Biochemist: The target is CheD, a probable chemoreceptor glutamine deamidase from Bacillota: MDVLQVKIADLQAARNSGLLITVGLGSCLGVSLYDAQNKVAGLAHILLADSKPFKENGRFGNPAKFVDTAIPLLMKKMTALGGIPEKFVAKIAGGSQIFYSANNLSNIGEKNIKAARKILDFYQVPIVGEDVGGNYGRTMRLFVNSGRVLISTAGKGEREI

The starting binder is a nanobody of 117 residues: QVQLQESGGGLVEAGGSLRLSCLGSGLDFFTADVGWFRQAPGKEREFVASILSLIGKTNYADSVKGRFTISRDNAKNTVYLQMSSLKPEDTAVYYCAGRLPLTGTVWGQGTQVTVSS

Predicted structure:
């Protein structure tokens, strides 16, 4: 089974078979998209919620870095592989708080989760599984042939979402 | 900044045709829902046609079905409204609107369409 590593600020799509994996989801958000009929899968490892301030200051760079630009880009890649956007479903994981502070008013993880819900709603992609928030890191595995997503956290084993 | 610029309006006789254009800047029309709306003097703004992000599914008001066609050219970042079999009732200011995920709705300035008898 081919294993495709999705690195930080990166995204990949695949069809029929394989394993998409991303590690190190702290305040970053893992977003999986899946078309069960065509067996097209996509996984993104996203850092920040909103590209707009970075476009305005000339520091935009990589569209995979931001929720609002990464999700449509991933959808475009999946469509190029034969995916049909109306059939996509999403699962999200990560978005934990940095340094375990309940008093952190600028919570990057929470902003990423909120943006993902808004962006996925805009594109009419239902979220059908999630494992978000908390104060620990996650690894996200997406099986291309089934759309199953396993989440693992050190010392807690695996769970399916 | 996100801006929409309409063009192609004017005076046309009943039964005639016009093509409206909406040029987007600061956004990618592939990723936005784009619509045409119109407002006649003394009336509320009404929906005319829309083209959705990505696959480009289209939708039309009943009053324009079969006469108007919305389309998108992603390379030019432009949405068109092809209007045919125009009637005096189609006289209005036509507005382009783009719905964006995090910004909401952005409106153009409008272009006047006048259909004479």
């Amino acid at each position: 089974m081919d294993v495709l590593q999705v690195k930080i600020a990166d995204l990949q799509a695949a069809r029929n078979s394989g394993l998409l994996i991303t590690v190190g989801l702290g305040s970053c958000l893992g977003v999986s998209l899946y078309d069960a009929q065509n067996k097209v899968a996509g996984l993104a490892h996203i850092l920040l919620a909103d590209s707009k301030p970075f476009k305005e200051n000339g520091r935009f760079g990589n569209p995979a870095k931001f929720v609002d630009t990464a999700i449509p880009l991933l959808m475009k890649k999946m469509t190029a592989l034969g995916g049909i956007p109306e059939k996509f479903v999403a699962k999200i994981a990560g978005g934990s708080q940095i340094f375990y502070s309940a008093n952190n008013l600028s919570n990057i993880g929470e902003k990423n989760i909120k943006a993902a819900r808004k962006i996925l709603d805009f594109y009419q992609v239902p979220i059908v599984g999630e494992d978000v928030g908390g104060n620990y890191g996650r690894t996200m595995r997406l099986f291309v042939n089934s759309g199953r997503v396993l989440i693992s956290t050190a010392g807690k084993g695996e769970r399916e979402i | 900044q996100v801006q929409l610029q309409e063009s192609g309006g004017g005076l046309v006789e009943a039964g005639g045709s016009l093509r409206l254009s909406c040029l987007g800047s600061g956004l990618d029309f592939f990723t936005a829902d784009v619509g045409w709306f119109r407002q006649a003097p003394g009336k509320e703004r009404e929906f005319v046609a829309s083209i959705l992000s990505l696959i480009g599914k289209t939708n039309y008001a009943d009053s324009v079905k079969g006469r108007f066609t919305i389309s998108r050219d992603n390379a030019k970042n432009t949405v068109y409204l092809q209007m045919s079999s125009l009637k005096p009732e189609d006289t209005a200011v036509y507005y382009c609107a783009g719905r964006l995920p995090l910004t909401g709705t952005v409106w153009g300035q409008g272009t006047q369409v006048t259909v004479s008898s």

What does the site look like?

Structural biologist: It is mostly helical. The target offers nonpolar surface at P72, M75, P85, I119, F122 and Y123, alongside charged or polar residues such as D50, D68, K76, E86, K118 and Q124. All structures and outcomes here are computed, not measured. Numbering runs sequentially along each chain, without an antibody scheme.

Biochemist: The first step combines D33L in CDR1 with L100W in CDR3. How does it fare?

Structural biologist: It ranks far better and becomes the current lead. The starting nanobody has no reliable predicted placement, whereas now its L33 rests against the target's F122 and its W100 grazes the same ring. Removing a negative charge beside an aromatic face plausibly helps, but this step cannot separate the two edits.

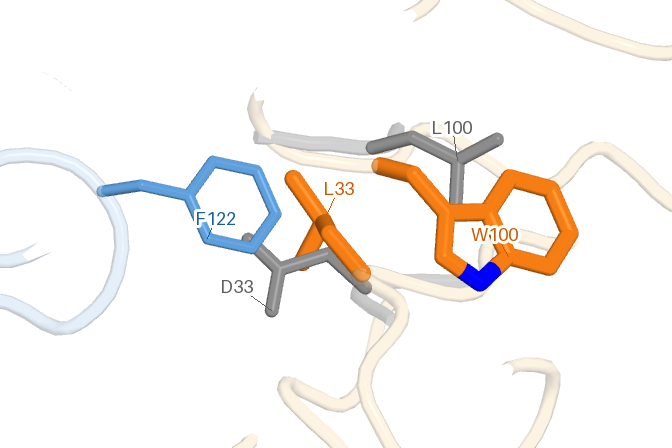
D33L and L100W beside target F122, with old side chains in gray, new ones in orange and target residues in blue. These views use one predicted model apiece and draw its polar contacts as dashes; some don't hold up in repeat predictions, and the text doesn't count them.

Biochemist: What about P101L in CDR3?

Structural biologist: That ranks far worse, so proline stays. The binder's P101 nestles against target I119, F122 and Y123, and with leucine the nanobody can no longer be placed with confidence. The likely reason is that this spot has little room for a longer side chain.

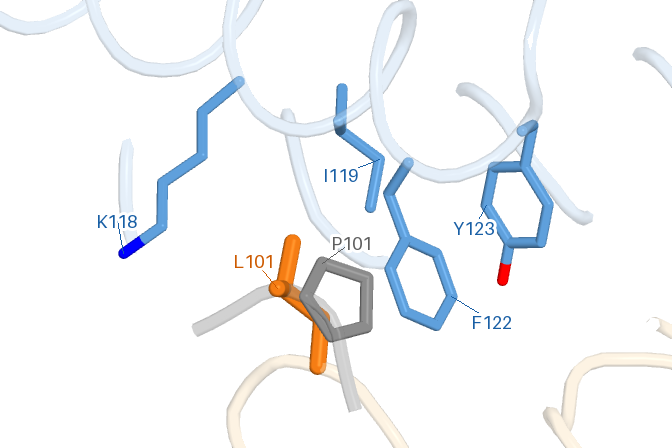
P101L with target K118, I119, F122 and Y123.

Biochemist: And D28Q in CDR1 together with I55W in CDR2?

Structural biologist: The pair ranks worse and is dropped. Neither residue at binder position 28 holds a steady contact here. I55 touches target P85, while tryptophan also reaches M75 and Y123 and hydrogen-bonds to E86. Those added contacts don't explain the decline, and they show that touching more of the target need not improve a design.

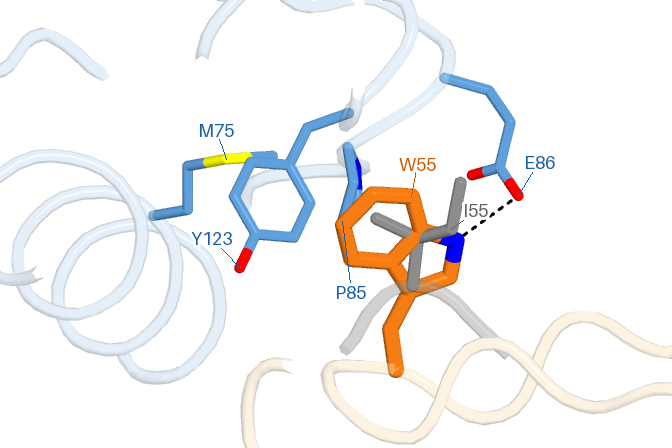
I55W with target M75, P85, E86 and Y123.

Biochemist: How do F29L and L33P, both in CDR1, compare?

Structural biologist: They rank far worse, and the lead is unchanged. Binder position 29 has no stable contact either way, and proline at 33 still meets target F122. Elsewhere, the binder's D28 gains a salt bridge to target K76, but its L52 loses target F122 and Y123. Proline restricts the backbone and lacks an amide hydrogen, so it may disturb the neighboring structure.

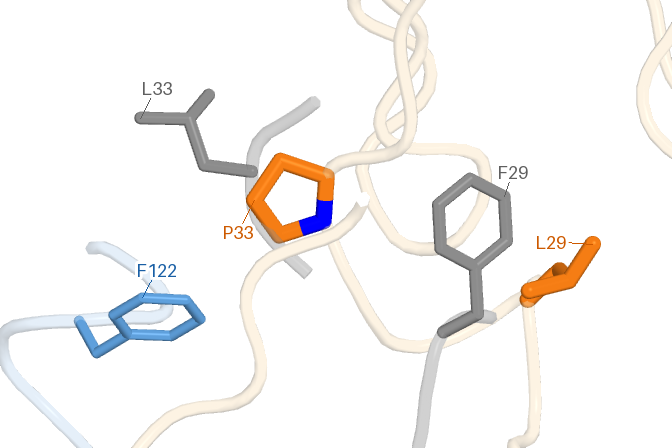
L33P and F29L, shown with target F122.

Biochemist: What happens with T31N in CDR1 and K57D in CDR2?

Structural biologist: This step ranks far worse, and neither edit is kept. In the lead, T31 lies against target P72 and makes a backbone hydrogen bond to Y123, while the binder's K57 hydrogen-bonds to target Q124. The variant has no dependable docking arrangement. Losing threonine's methyl group or reversing the charge at 57 could each be responsible.

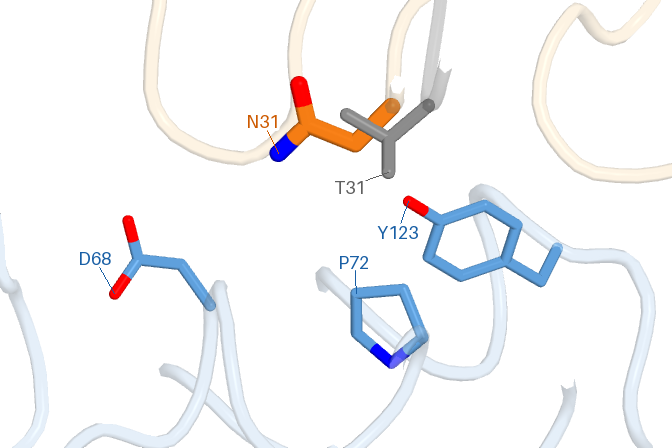
T31N with target D68, P72 and Y123.

Biochemist: Suppose CDR3 takes both P101I and L102I.

Structural biologist: The result ranks far worse and is set aside. Next to P101 on its hydrophobic patch, the lead's L102 spans target D50, D68, K118 and I119. With both isoleucines, the binding geometry becomes uncertain. Isoleucine branches close to the backbone, so two in a row may crowd the loop, though neither can be singled out.

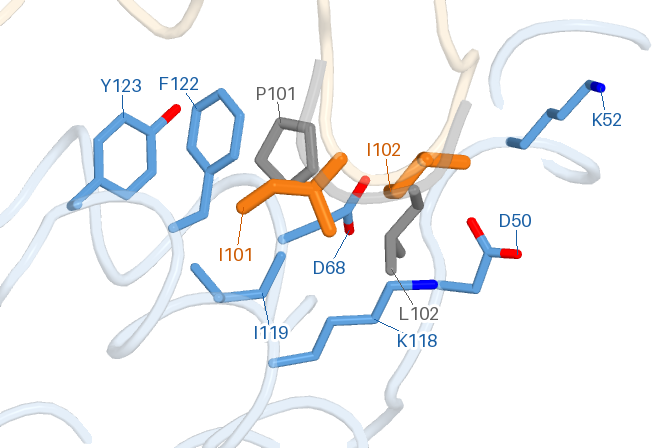
L102I and P101I laid onto the earlier design's pose, with target D50, K52, D68, K118, I119, F122 and Y123.

Biochemist: What does F29L do alone?

Structural biologist: It ranks better, joining L33 and W100 in the current lead. Neither phenylalanine nor leucine at 29 steadily touches the target, although the binder's I55 gains contact with target Q124. The benefit is presumably indirect, perhaps through how CDR1 settles. It also points to L33P as the damaging edit in the earlier pairing.

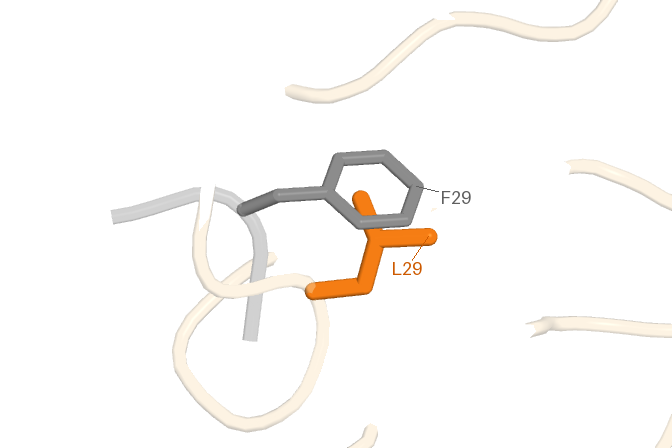
F29L, with no target residue close enough to be drawn.

Biochemist: And T31Q, in the same loop?

Structural biologist: Glutamine ranks worse, so threonine remains. Both touch target P72 and make the backbone hydrogen bond to Y123, so the local contacts don't account for the difference. The binder's I55 does lose target Q124, suggesting that the longer side chain shifts the fit elsewhere.

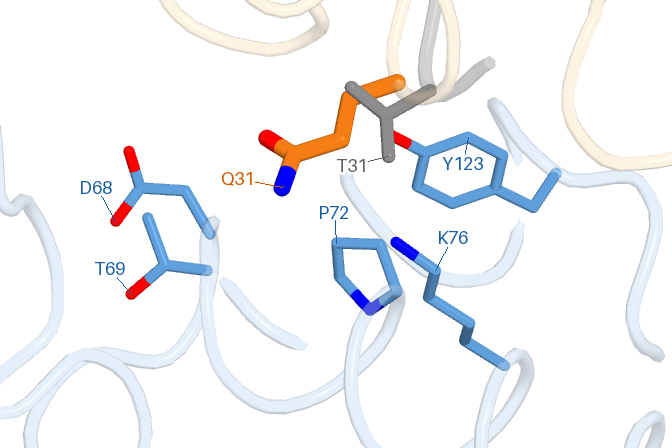
T31Q with target D68, T69, P72, K76 and Y123.

Biochemist: How about F30Q in CDR1 with L54F in CDR2?

Structural biologist: The ranking is about the same, and the lead stands. The binder's F30 lies along target K76, which glutamine only brushes. Its L54 covers target P72, M75 and Y123, and phenylalanine extends that to K76 and P85, while binder I55 picks up target E86. A loss and a gain may cancel, or both edits may matter little.

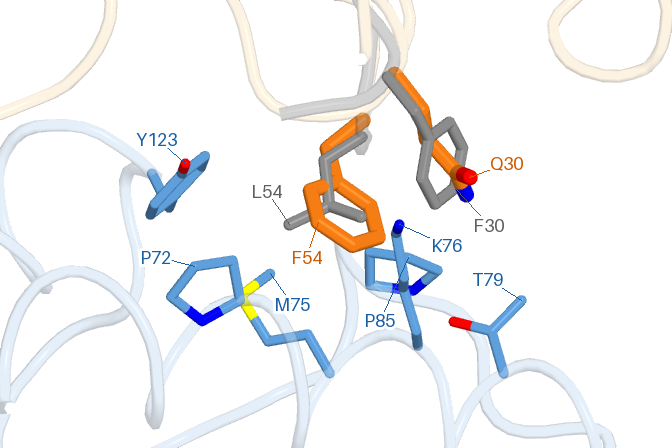
L54F and F30Q with target P72, M75, K76, T79, P85 and Y123.

Biochemist: What comes of T31K plus P101Y?

Structural biologist: Together they rank far worse and are discarded. Lysine at 31 keeps the backbone hydrogen bond to target Y123 but gives up P72. Tyrosine at 101 keeps target I119 and F122, trades Y123 for D68 and K118, and hydrogen-bonds to the backbone of A115. Meanwhile, binder L33, I55 and L102 lose target F122, Q124 and D50, respectively. The large ring may make its contacts at other residues' expense, though lysine could contribute.

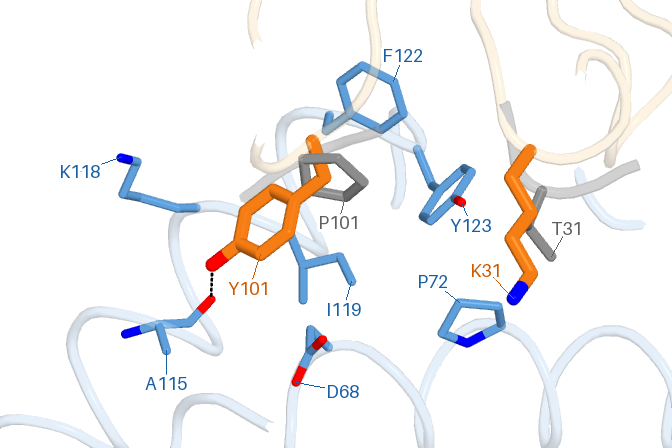
P101Y and T31K with target D68, P72, A115, K118, I119, F122 and Y123.

Biochemist: Where does D28I land when paired with L52I in CDR2?

Structural biologist: It ranks worse, so both original residues stay. In the current lead, D28 forms a salt bridge with target K76, which isoleucine cannot replace. The binder's L52 touches target F122, Y123 and Q124, whereas I52 misses F122, and binder I55 also slips off Q124. Either the lost charge pairing or the reduced packing could explain it.

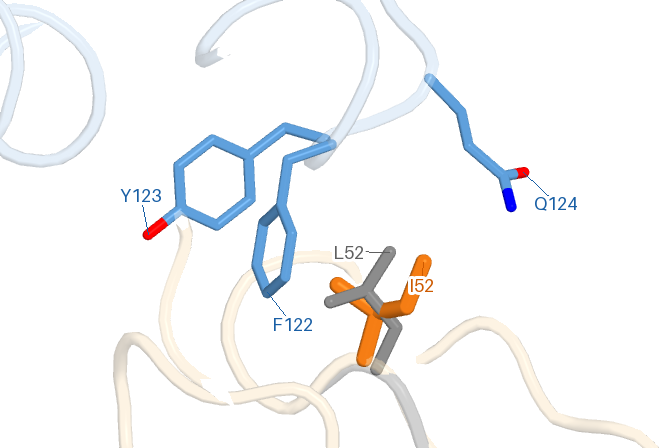
L52I with target F122, Y123 and Q124.

Biochemist: What about L33R with W100L, which restores the starting leucine?

Structural biologist: This ranks better and becomes the current lead, with L29 retained. Arginine at 33 lies against target F122, as leucine does, and L100 lightly touches F122 and Y123 where tryptophan only grazes F122. Binder I55 gains target Y123, while binder L52 loses target Q124 and binder P101 loses Y123. Arginine might form a cation–π interaction with the F122 ring, but shedding bulk at 100 could matter too.

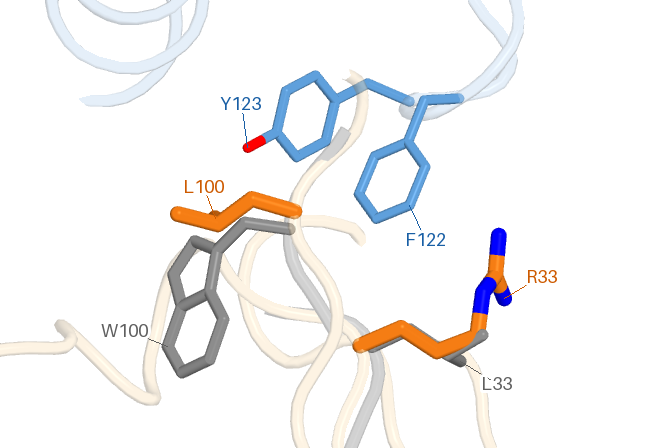
L33R and W100L with target F122 and Y123.

Biochemist: How do D28E and L102I fare?

Structural biologist: They rank far worse and are not carried forward. Glutamate keeps the charge at 28 but loses the salt bridge to target K76. Isoleucine at 102 retains target D68 and I119 but lets go of D50 and K118. The binder's R33 and I55 also lose target F122 and Q124, respectively. Both edits preserve chemical character, so length or branching seems to matter.

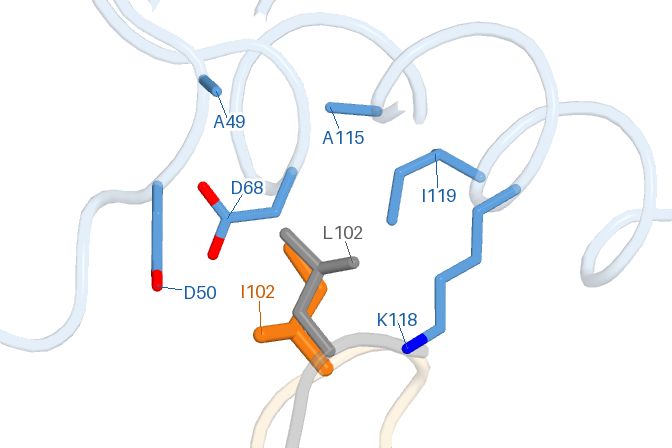
L102I with target A49, D50, D68, A115, K118 and I119.

Biochemist: And R33Y combined with P101M?

Structural biologist: That combination ranks far worse, leaving the lead as it is. Tyrosine at 33 still meets target F122, and methionine adds target K118 to proline's I119 and F122. However, binder L102 loses K118 and binder L52 loses F122. The new side chains may displace their neighbors, consistent with the other bulky replacements at 101, but tyrosine's share is unknown.

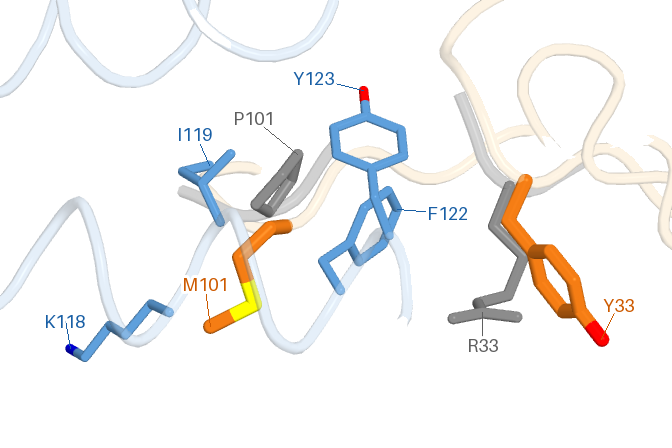
P101M and R33Y with target K118, I119, F122 and Y123.

Biochemist: What if CDR1 takes D28I and F30P?

Structural biologist: The design ranks far worse, and both edits are dropped. The lead holds target K76 through the D28 salt bridge and the F30 ring, and neither replacement keeps a lasting contact. Binder T31 also loses target P72, and binder I55 loses target Y123 and Q124. Releasing the lysine may be costly, and proline may also reshape the loop.

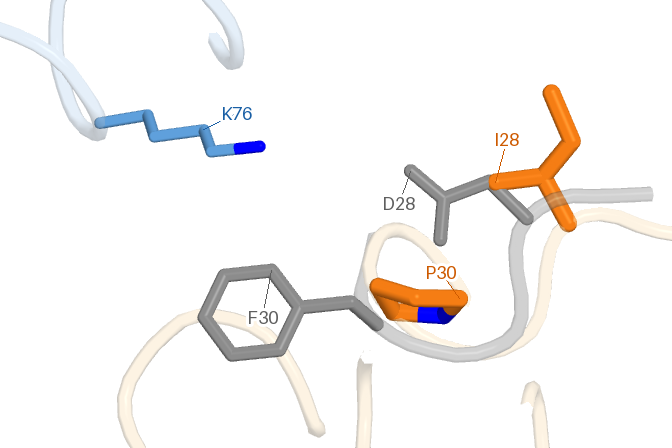
D28I and F30P with target K76.

Biochemist: How does P101A compare?

Structural biologist: It ranks about level with the lead, which keeps proline. Alanine touches the same target residues, I119 and F122. Given the result for leucine alone, and for the pairs containing isoleucine, tyrosine or methionine, small size appears more important here than proline's ring.

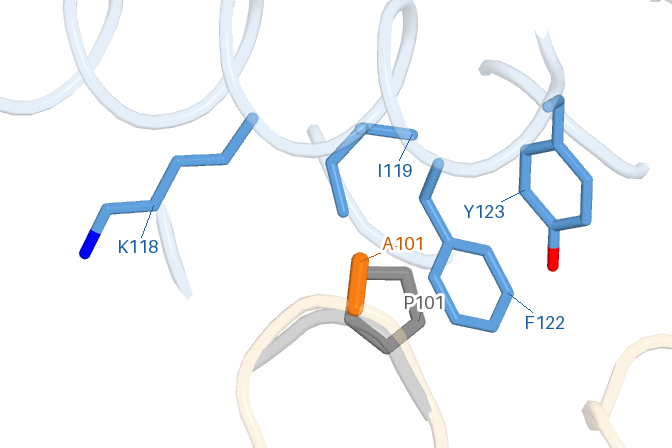
P101A with target K118, I119, F122 and Y123.

Biochemist: What about R33Q with L54R?

Structural biologist: They rank far worse, and neither is adopted. The lead sets R33 against target F122 and L54 against target P72, M75 and Y123, but the variant has no trustworthy placement. Arginine at 54 would bring a charge onto a nonpolar patch near target K76, a plausible penalty, although the edit at 33 may also hurt.

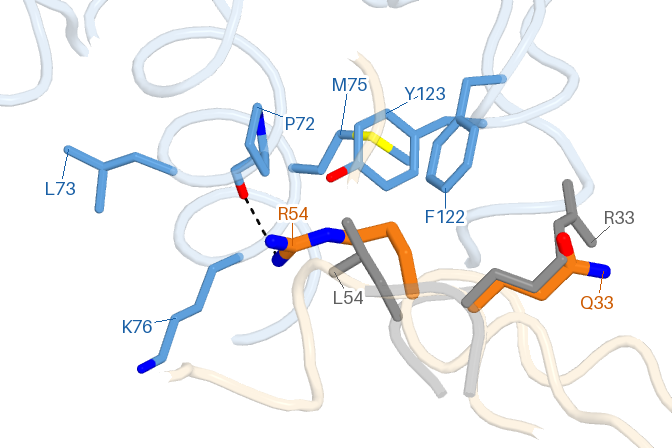
L54R and R33Q with target P72, L73, M75, K76, F122 and Y123.

Biochemist: Which design is best overall?

Structural biologist: The lead from the L33R and W100L step: QVQLQESGGGLVEAGGSLRLSCLGSGLDLFTARVGWFRQAPGKEREFVASILSLIGKTNYADSVKGRFTISRDNAKNTVYLQMSSLKPEDTAVYYCAGRLPLTGTVWGQGTQVTVSS

It ranks far better than the start and has a confidently predicted interface, yet differs only by F29L and D33R. Since position 100 is leucine again, the tryptophan from the first step is dispensable.

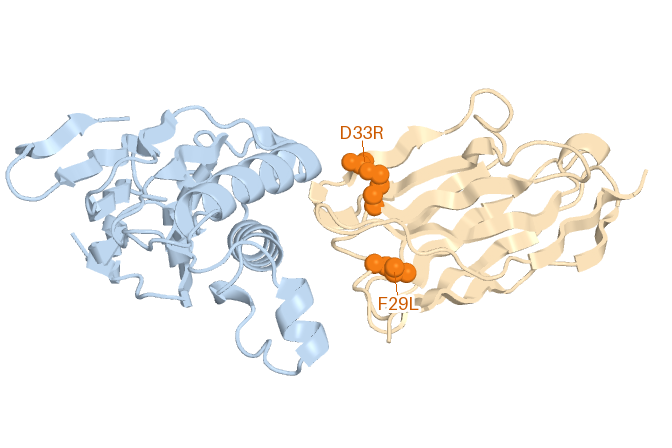
The whole final complex, with the target in pale blue, the binder in pale orange and side chains that differ from the start as orange spheres.

Biochemist: So what does this target want from a binder?

Structural biologist: The predictions favor closely fitted, mostly nonpolar contacts from all three loops. In CDR1, they favor arginine or leucine at 33 against target F122, threonine at 31 by target P72 and Y123, and leucine at 29, apparently as indirect support. The binder's D28 and F30 supply an acid and a ring for target K76.

In CDR2, hydrophobic L52, L54 and I55 surround target Y123, with phenylalanine seemingly tolerated at 54, and the binder's K57 hydrogen-bonds to target Q124. In CDR3, the preference is for proline or alanine at 101 against target I119 and F122, then leucine at 102 reaching target D50, D68, K118 and I119.

The clearest things to avoid are bulk at binder position 101 and glutamine at 31. Paired edits also argue, less directly, against aspartate or proline at 33, proline at 30, isoleucine at 52 or 102, arginine at 54, tryptophan at 55, aspartate at 57 and replacing D28. Added contacts are not favored when they come at the cost of existing ones.